Reading a nanobody interface on a bacterial putative esterase

The starting design is a 121-residue nanobody, modelled with its CDR2 and CDR3 loops against a strand and a helix of a putative esterase from bacteria. Every structure and outcome here is a computed prediction, with no binding experiment behind it.

Target sequence: MGHIGIEFIEKGSDFLRATLPVDQRTVQPMGILHGGASVVLAETLGSVASHLAIDDTHYAVGLEINANHIKSAREGLVTGMVTTVHLGKRTHVWDISIRNGKNQLICVSRLTMAILVVS

Starting nanobody: DVQLVESGGGLVQPGGSLRLSCAASGFTASIRAVGWFRQAPGKEREFIGAIISIGGAAYYEVSEKGRFTISRDNSKNTLYLQMNSLRPEDTAVYYCAASYRVDLGTDYQYWGQGTLVTVSS

In silico complex, binder last:
């Protein structure tokens, strides 16, 4: 899956927020946001969060992600918010919540990033 | 060594549009973020926005994001800044910058020489 319109809209000391459009790039054939697109948003949020937290001697790769899809979304934007669960030397764990324009929960996710040495 | 060359600046009337280009060359494979900054006379340099390598996602810090759009053409190694509905306060030198780290506007290592945009009647 290439570029699907993810845009970061806010950064804070312990969070990031990004949007994902609900459109032809991200919907499944019945016209609702594909669960996989929500997972791409979640992993993107956590991956960026990890890279902001490490220096250039390391890089982060996804190790495990889980997701529970709650409500559907058919149009507009969904917004993901990532917050820290754990920042270890070799692993980061991130919580992600994704909500629609009515602030209804679309997806909850937890992401583990492996932190590797650049060689 | 990464080199960045901006172009497309000039004089434009209020309400007008300009599209700035930033051509990147050299060893660009290690670049994780590429973005635009501006510096008006007598003011500090201001971050406009960037595209980051992760997911090709964009980030905009300047409140004019509805007027400004950042895009990239990977086949030409070129970053663009489309500026619409320009105002006199948009007058500034616009800089392209790149970072070897994922960055949202704080630590960029490679800089172009800038291109002047003047918005005036």
């Amino acid at each position: 899956m290439g570029h699907i319109g993810i845009e970061f809209i806010e950064k804070g000391s312990d969070f990031l927020r990004a949007t994902l459009p609900v459109d032809q790039r991200t919907v499944q054939p019945m016209g609702i946001l594909h669960g996989g697109a929500s997972v791409v948003l979640a992993e993107t949020l956590g991956s960026v969060a990890s890279h902001l937290a490490i220096d250039d001697t390391h890089y982060a790769v996804g190790l495990e992600i889980n997701a529970n899809h709650i409500k559907s979304a058919r149009e507009g934007l969904v917004t993901g918010m990532v917050t820290t669960v754990h920042l270890g030397k070799r692993t980061h764990v991130w919580d992600i919540s994704i909500r629609n324009g009515k602030n209804q929960l679309i997806c909850v996710s937890r992401l583990t990033m492996a932190i590797l040495v650049v060689s | 060594d990464v080199q960045l060359v901006e172009s497309g600046g000039g004089l434009v009337q209020p309400g007008g549009s300009l599209r700035l280009s930033c051509a990147a060359s050299g060893f660009t494979a290690s670049i994780r973020a590429v973005g635009w900054f501006r510096q008006a006379p007598g003011k500090e340099r201001e971050f406009i926005g960037a595209i980051i390598s992760i997911g090709g996602a964009a980030y905009y810090e300047v409140s004019e994001k509805g007027r400004f759009t950042i895009s990239r053409d990977n086949s030409k190694n070129t970053l663009y800044l489309q500026m619409n509905s320009l105002r006199p306060e948009d007058t500034a030198v616009y800089y392209c910058a790149a970072s070897y780290r994922v960055d949202l506007g704080t630590d960029y290592q490679y800089w172009g020489q800038g291109t002047l945009v003047t918005v005036s009647s």

Numbering runs sequentially along each chain, rather than following an antibody scheme. In CDR2, Ala58 forms backbone hydrogen bonds with target Ile6 and Phe8, while Ile52, Ala57 and Tyr59 gather around that phenylalanine. Binder Ile54 lies on the target helix at Thr44, Ser47, Val48 and His51, and framework Tyr60 meets target Glu7. From CDR3, Tyr100, Arg101, Val102 and Leu104 together reach target Lys11, His51, Leu52 and Asp56. Each mutant is made from and compared with the working design, the best so far.

1. Do p.Gly55Glu and p.Tyr59Leu together hurt or help binding? Binder Gly55 grazes target His3, and Tyr59 rests against target Phe8 and Lys11. Result: they hurt, by prediction. No reliable pose emerges, so neither the added charge nor the lost ring can be singled out.

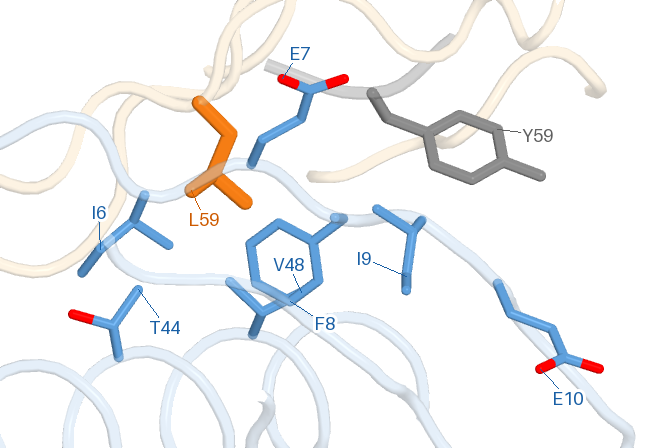
p.Tyr59Leu laid onto the earlier pose near target Glu7, Phe8 and Val48, with the old side chain gray, the new one orange and target residues blue. Throughout, dashed lines are the polar contacts of just the one model drawn; some don't hold up in repeat predictions, and the text doesn't count them.

2. Do p.Ile52Val and p.Gly56Lys compromise recognition of the target? Binder Ile52 touches target Phe8 and Val48, while Gly56 has no consistent partner. Result: yes, predicted recognition suffers. The mutant cannot be placed with confidence. Valine may be too short for this hydrophobic patch, though the lysine could also be responsible.

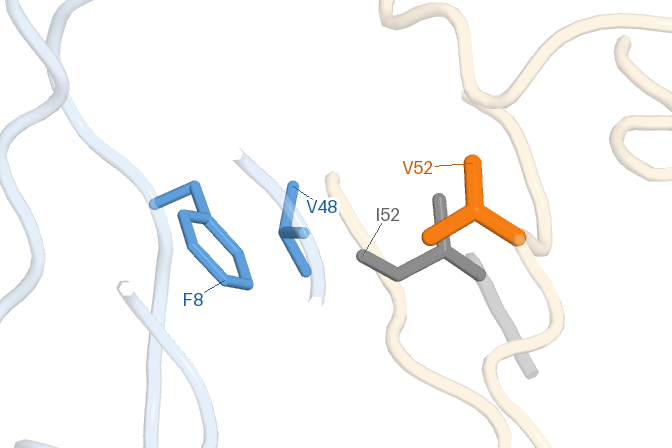
p.Ile52Val beside target Phe8 and Val48.

3. What would you anticipate from pairing p.Ile52Val with p.Tyr59Phe? Both original side chains lean on target Phe8. Result: a decline in predicted binding, with an uncertain pose. Valine is common to this mutant and the previous one, which casts suspicion on it, but losing the tyrosine hydroxyl may matter too.

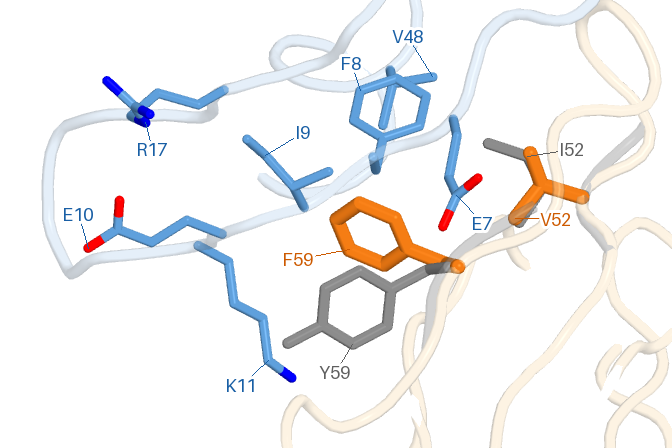
p.Tyr59Phe and p.Ile52Val laid onto the earlier pose near target Phe8, Lys11 and Val48.

4. Would dropping p.Ala58Thr from the panel mean missing a better binder? The alanine pairs its backbone with target Ile6 and Phe8. Result: yes, it is predicted to bind better and joins the working design. The same hydrogen bonds remain, so contacts do not explain the gain. Threonine favors extended backbones and may steady this strand-like pairing.

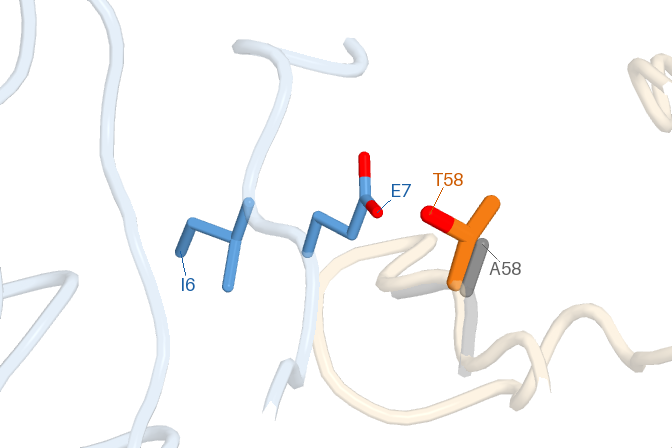
p.Ala58Thr beside target Ile6 and Glu7.

5. How is binding affected by p.Val34Met? This CDR1 valine makes no lasting contact with the target. Result: predicted binding hardly changes, and valine stays. Methionine is also out of contact. Binder Ile52 slips off target Phe8, at no evident cost.

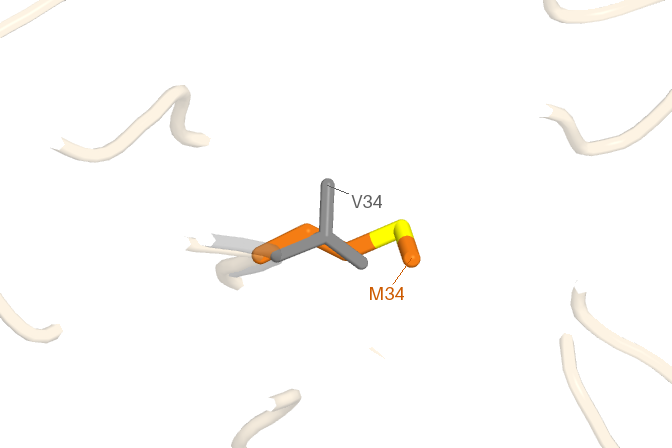
p.Val34Met, with no target residue near enough to draw.

6. Does p.Leu104Gln hurt or help? The leucine sits against target Lys11 and Leu52, and shares a backbone hydrogen bond with that lysine. Result: it hurts predicted binding badly. No dependable pose is found. Glutamine is similar in size, so its polar amide is probably a poor match for this greasy surface.

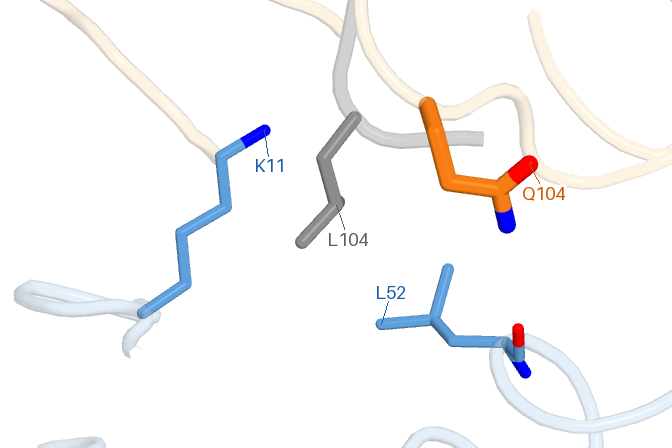
p.Leu104Gln laid onto the earlier pose near target Lys11 and Leu52.

7. Do p.Ala57Thr and p.Val102His compromise recognition? Binder Ala57 nestles against target Ile6 and Phe8, and Val102 against target His51. Result: yes, severely, in the prediction. The pose is unresolved. Both substitutions add bulk and polarity where small nonpolar groups sat, and either could disturb the fit.

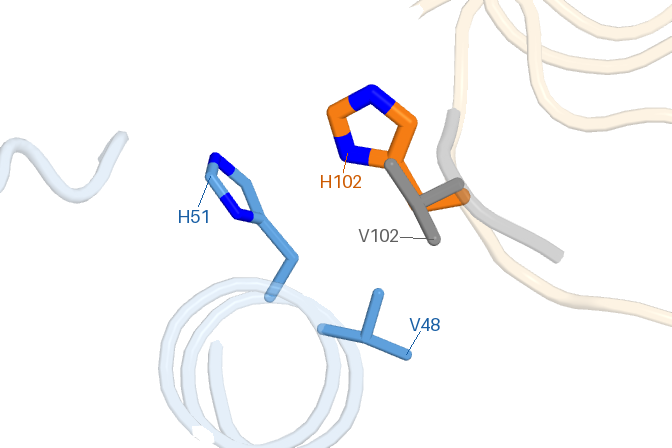
p.Val102His laid onto the earlier pose near target Val48 and His51.

8. If you tried p.Arg101Leu, what would you expect? The arginine lies along target Asp56. Result: a steep decline in computed binding, without a trustworthy pose. Leucine offers an acidic neighbor neither positive charge nor side-chain hydrogen bonds, which is the likely problem.

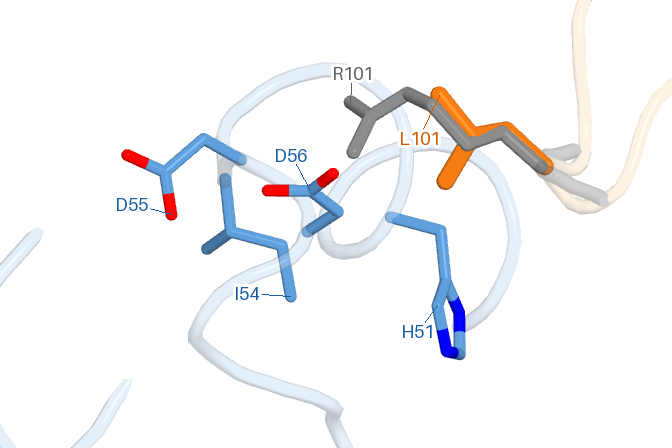
p.Arg101Leu laid onto the earlier pose near target His51, Ile54, Asp55 and Asp56.

9. Would skipping p.Leu104Met mean missing a better binder? The leucine bridges target Lys11 and Leu52. Result: no, predicted binding declines. Methionine keeps both neighbors and reaches target Phe8, but the backbone hydrogen bond goes, and binder Ile52 loses Phe8. Binder Lys65 gains a salt bridge to target Glu7 and Val102 meets target Leu52, without making up the difference. Leucine's branched, less flexible shape may simply fit better.

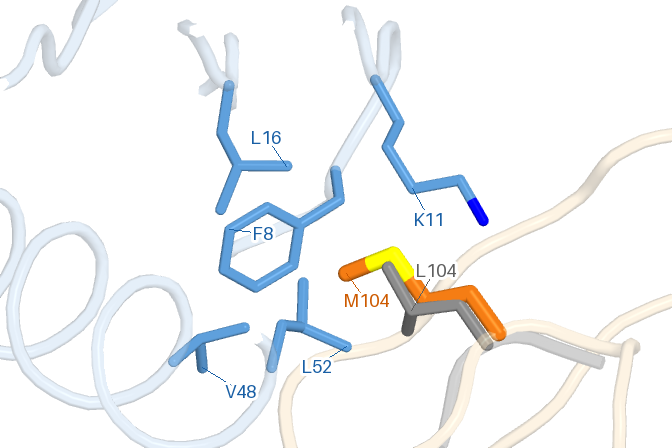
p.Leu104Met among target Phe8, Lys11, Leu16, Val48 and Leu52.

10. How does binding respond to p.Asp103Thr? This CDR3 aspartate has no regular target partner. Result: very positively, by prediction, and the substitution enters the working design. Threonine only brushes target Leu52, but binder Arg101 now forms a salt bridge with target Asp56, and Leu104 reaches target Phe8 and Leu16. Target Lys11 loses its Tyr59 contact and its hydrogen bond with Leu104. Removing a negative charge beside a hydrophobic patch plausibly lets the loop settle more snugly.

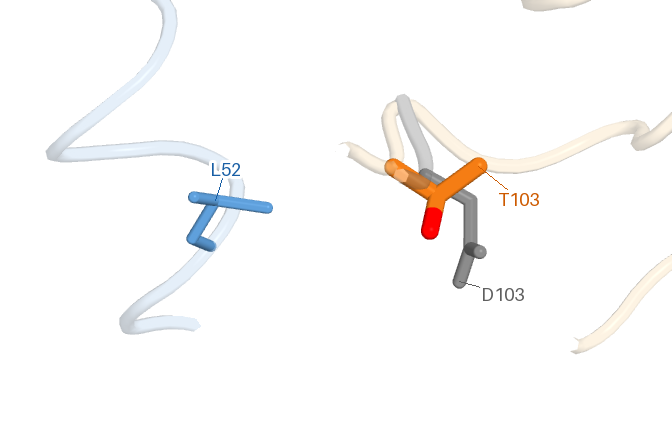
p.Asp103Thr beside target Leu52.

11. Does p.Leu104Gly help or hurt? The leucine now sits among target Phe8, Leu16, Val48 and Leu52. Result: it greatly hurts modelled binding. No convincing pose remains. Glycine presumably leaves this hydrophobic pocket empty and loosens the loop.

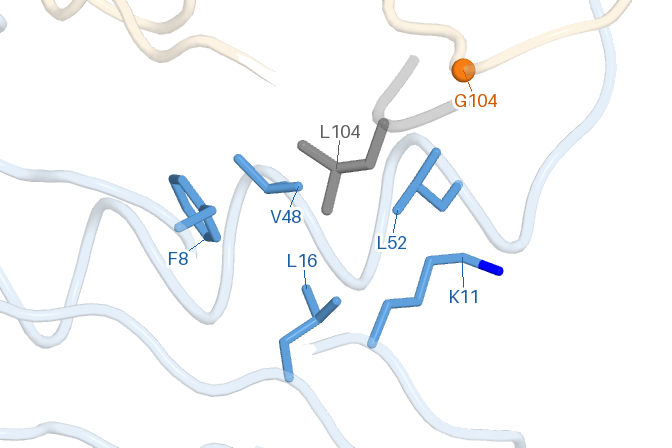
p.Leu104Gly among target Phe8, Leu16, Val48 and Leu52.

12. Does p.Ile52Thr compromise recognition? In the working design, the isoleucine touches target Phe8. Result: yes, predicted recognition falls sharply. Threonine holds no stable contact, and binder Leu104 loses target Leu16, although Tyr59 regains target Lys11. A smaller, more polar side chain seems to weaken the hydrophobic cluster shared by the two loops.

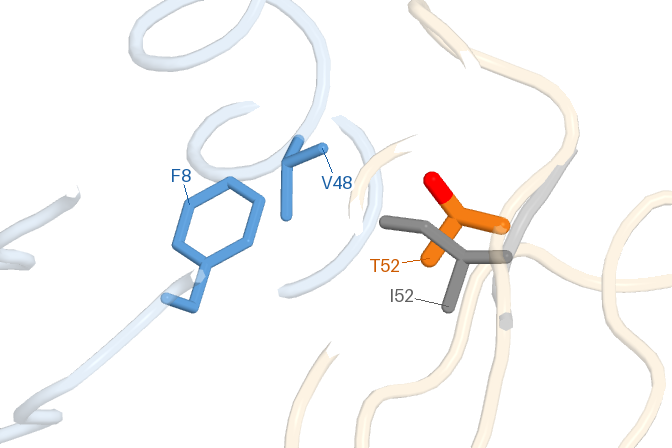
p.Ile52Thr beside target Phe8 and Val48.

13. What outcome would you anticipate for p.Ile52Pro with p.Ala57Phe? Both original residues contact target Phe8, and the alanine also meets target Ile6. Result: a large predicted decline, with no settled pose. Proline could distort CDR2 and phenylalanine could crowd the interface, but their effects cannot be separated.

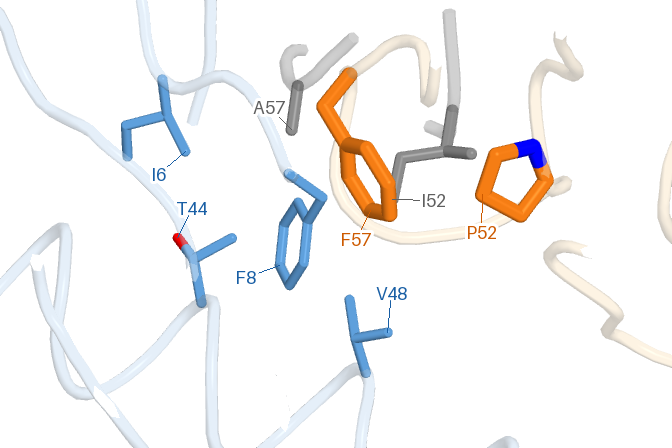
p.Ala57Phe and p.Ile52Pro near target Ile6, Phe8, Thr44 and Val48.

14. Would leaving out p.Thr58Lys mean missing a better binder? The threonine's backbone bonds to target Ile6 and Phe8. Result: no, binding is expected to weaken. Lysine preserves that pairing, and binder Leu104 recovers its hydrogen bond to target Lys11 while losing target Leu16. Binder Gly56 loses a backbone hydrogen bond to target His3. As in the comparison with alanine, threonine's beta-branching may support the local shape better.

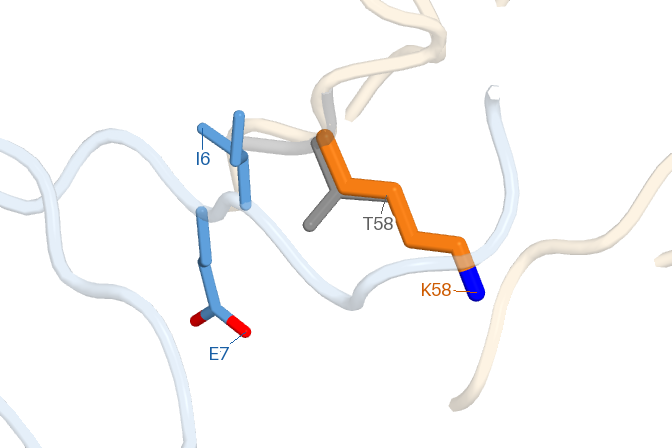
p.Thr58Lys beside target Ile6 and Glu7.

15. How is binding affected by p.Ile52Asp with p.Leu104Arg? Both existing side chains belong to the cluster around target Phe8. Result: very negatively, in the prediction. The binder has no reliable placement. Burying charges among nonpolar residues is probably costly, though the share due to each is unknown.

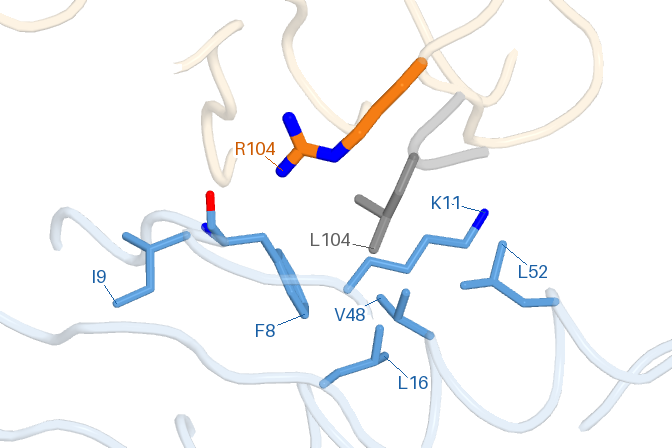
p.Leu104Arg laid onto the earlier pose near target Phe8, Leu16, Val48 and Leu52.

16. Do p.Arg32Ala and p.Gln109Pro hurt or help? Neither the CDR1 arginine nor the CDR3 glutamine steadily touches the target. Result: they help predicted binding, and both are carried forward. The replacements also stay out of contact, while binder Arg101 trades its salt bridge with target Asp56 for a hydrogen bond to the backbone of target Ile54. An indirect effect on loop shape is possible, from either substitution or both.

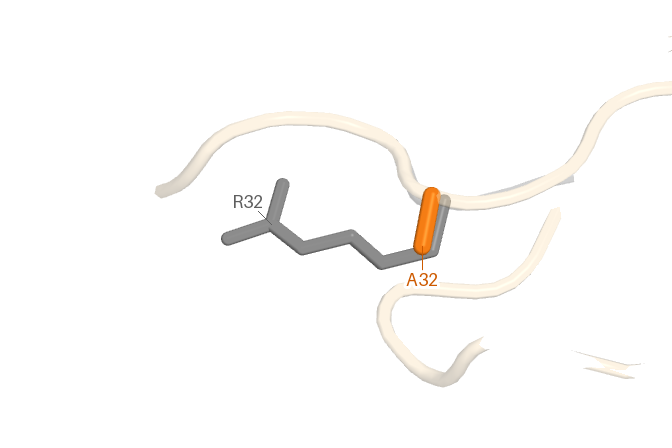
p.Arg32Ala, with no target residue near enough to draw.

17. Does p.Ala57Pro compromise recognition? The alanine is tucked against target Ile6 and Phe8. Result: yes, computed recognition is much poorer. Proline keeps those contacts and adds target Thr44, but binder Ile54 loses target Thr44, Ser47 and Val48. The rigid ring appears to shift CDR2 away from its seat on the helix.

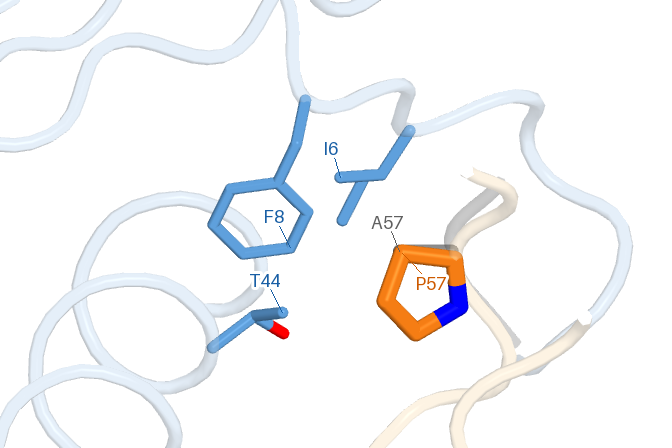
p.Ala57Pro beside target Ile6, Phe8 and Thr44.

18. What would you expect from p.Gly56Phe? The glycine just skims target Ile6. Result: essentially no change in predicted binding, so glycine stays. The new ring rests on target His3, near a chain end that may be too mobile to offer much grip.

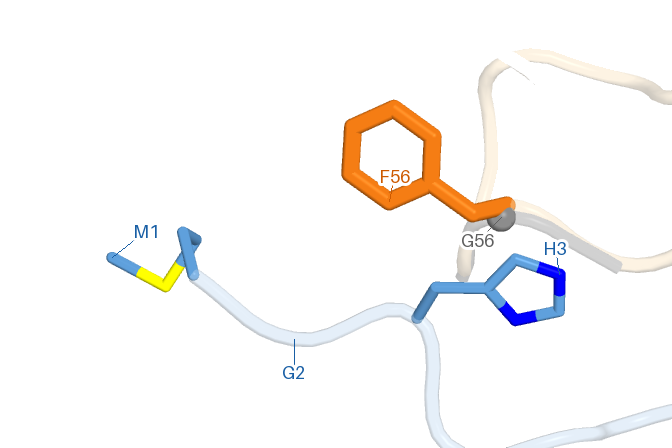
p.Gly56Phe beside target Met1, Gly2 and His3.

The best design of the series is mutant 16, which carries p.Arg32Ala, p.Ala58Thr, p.Asp103Thr and p.Gln109Pro. It ranks far above the start in predicted binding, and its interface is modelled with confidence.

Final nanobody: DVQLVESGGGLVQPGGSLRLSCAASGFTASIAAVGWFRQAPGKEREFIGAIISIGGATYYEVSEKGRFTISRDNSKNTLYLQMNSLRPEDTAVYYCAASYRVTLGTDYPYWGQGTLVTVSS

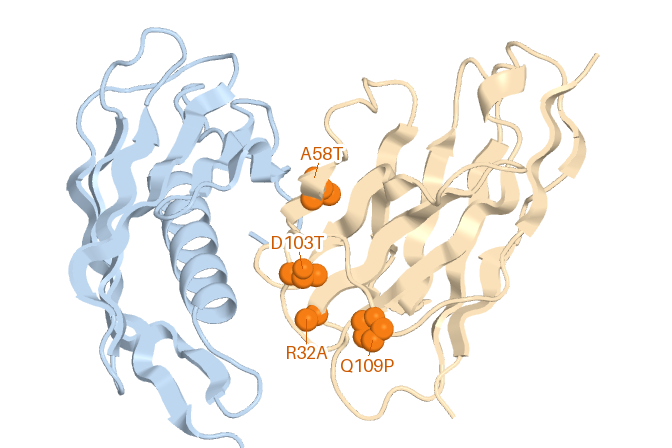
The final complex, with the target pale blue, the binder pale orange and side chains that differ from the start as orange spheres.

Against this target, the predictions favor branched hydrophobic side chains around target Phe8: isoleucine at binder position 52, and leucine at 104, where it also reaches target Leu16, Val48 and Leu52. Along the target strand, they favor a small alanine at 57 and threonine at 58, whose backbone supplies the hydrogen bonds. In CDR3, they prefer arginine at 101 beside target Asp56, and neutral threonine over aspartate at 103. Binder Ile54 and Val102 on the helix and Tyr60 on target Glu7 complete the interface, though none is varied alone. Away from the contact surface, binder Ala32 and Pro109 are favored as a pair.

The same predictions argue against polar, charged or shortened side chains at 52 and 104, proline and possibly added bulk at 57, lysine at 58 and leucine at 101. A new contact is worth having only if the rest of the interface holds its place.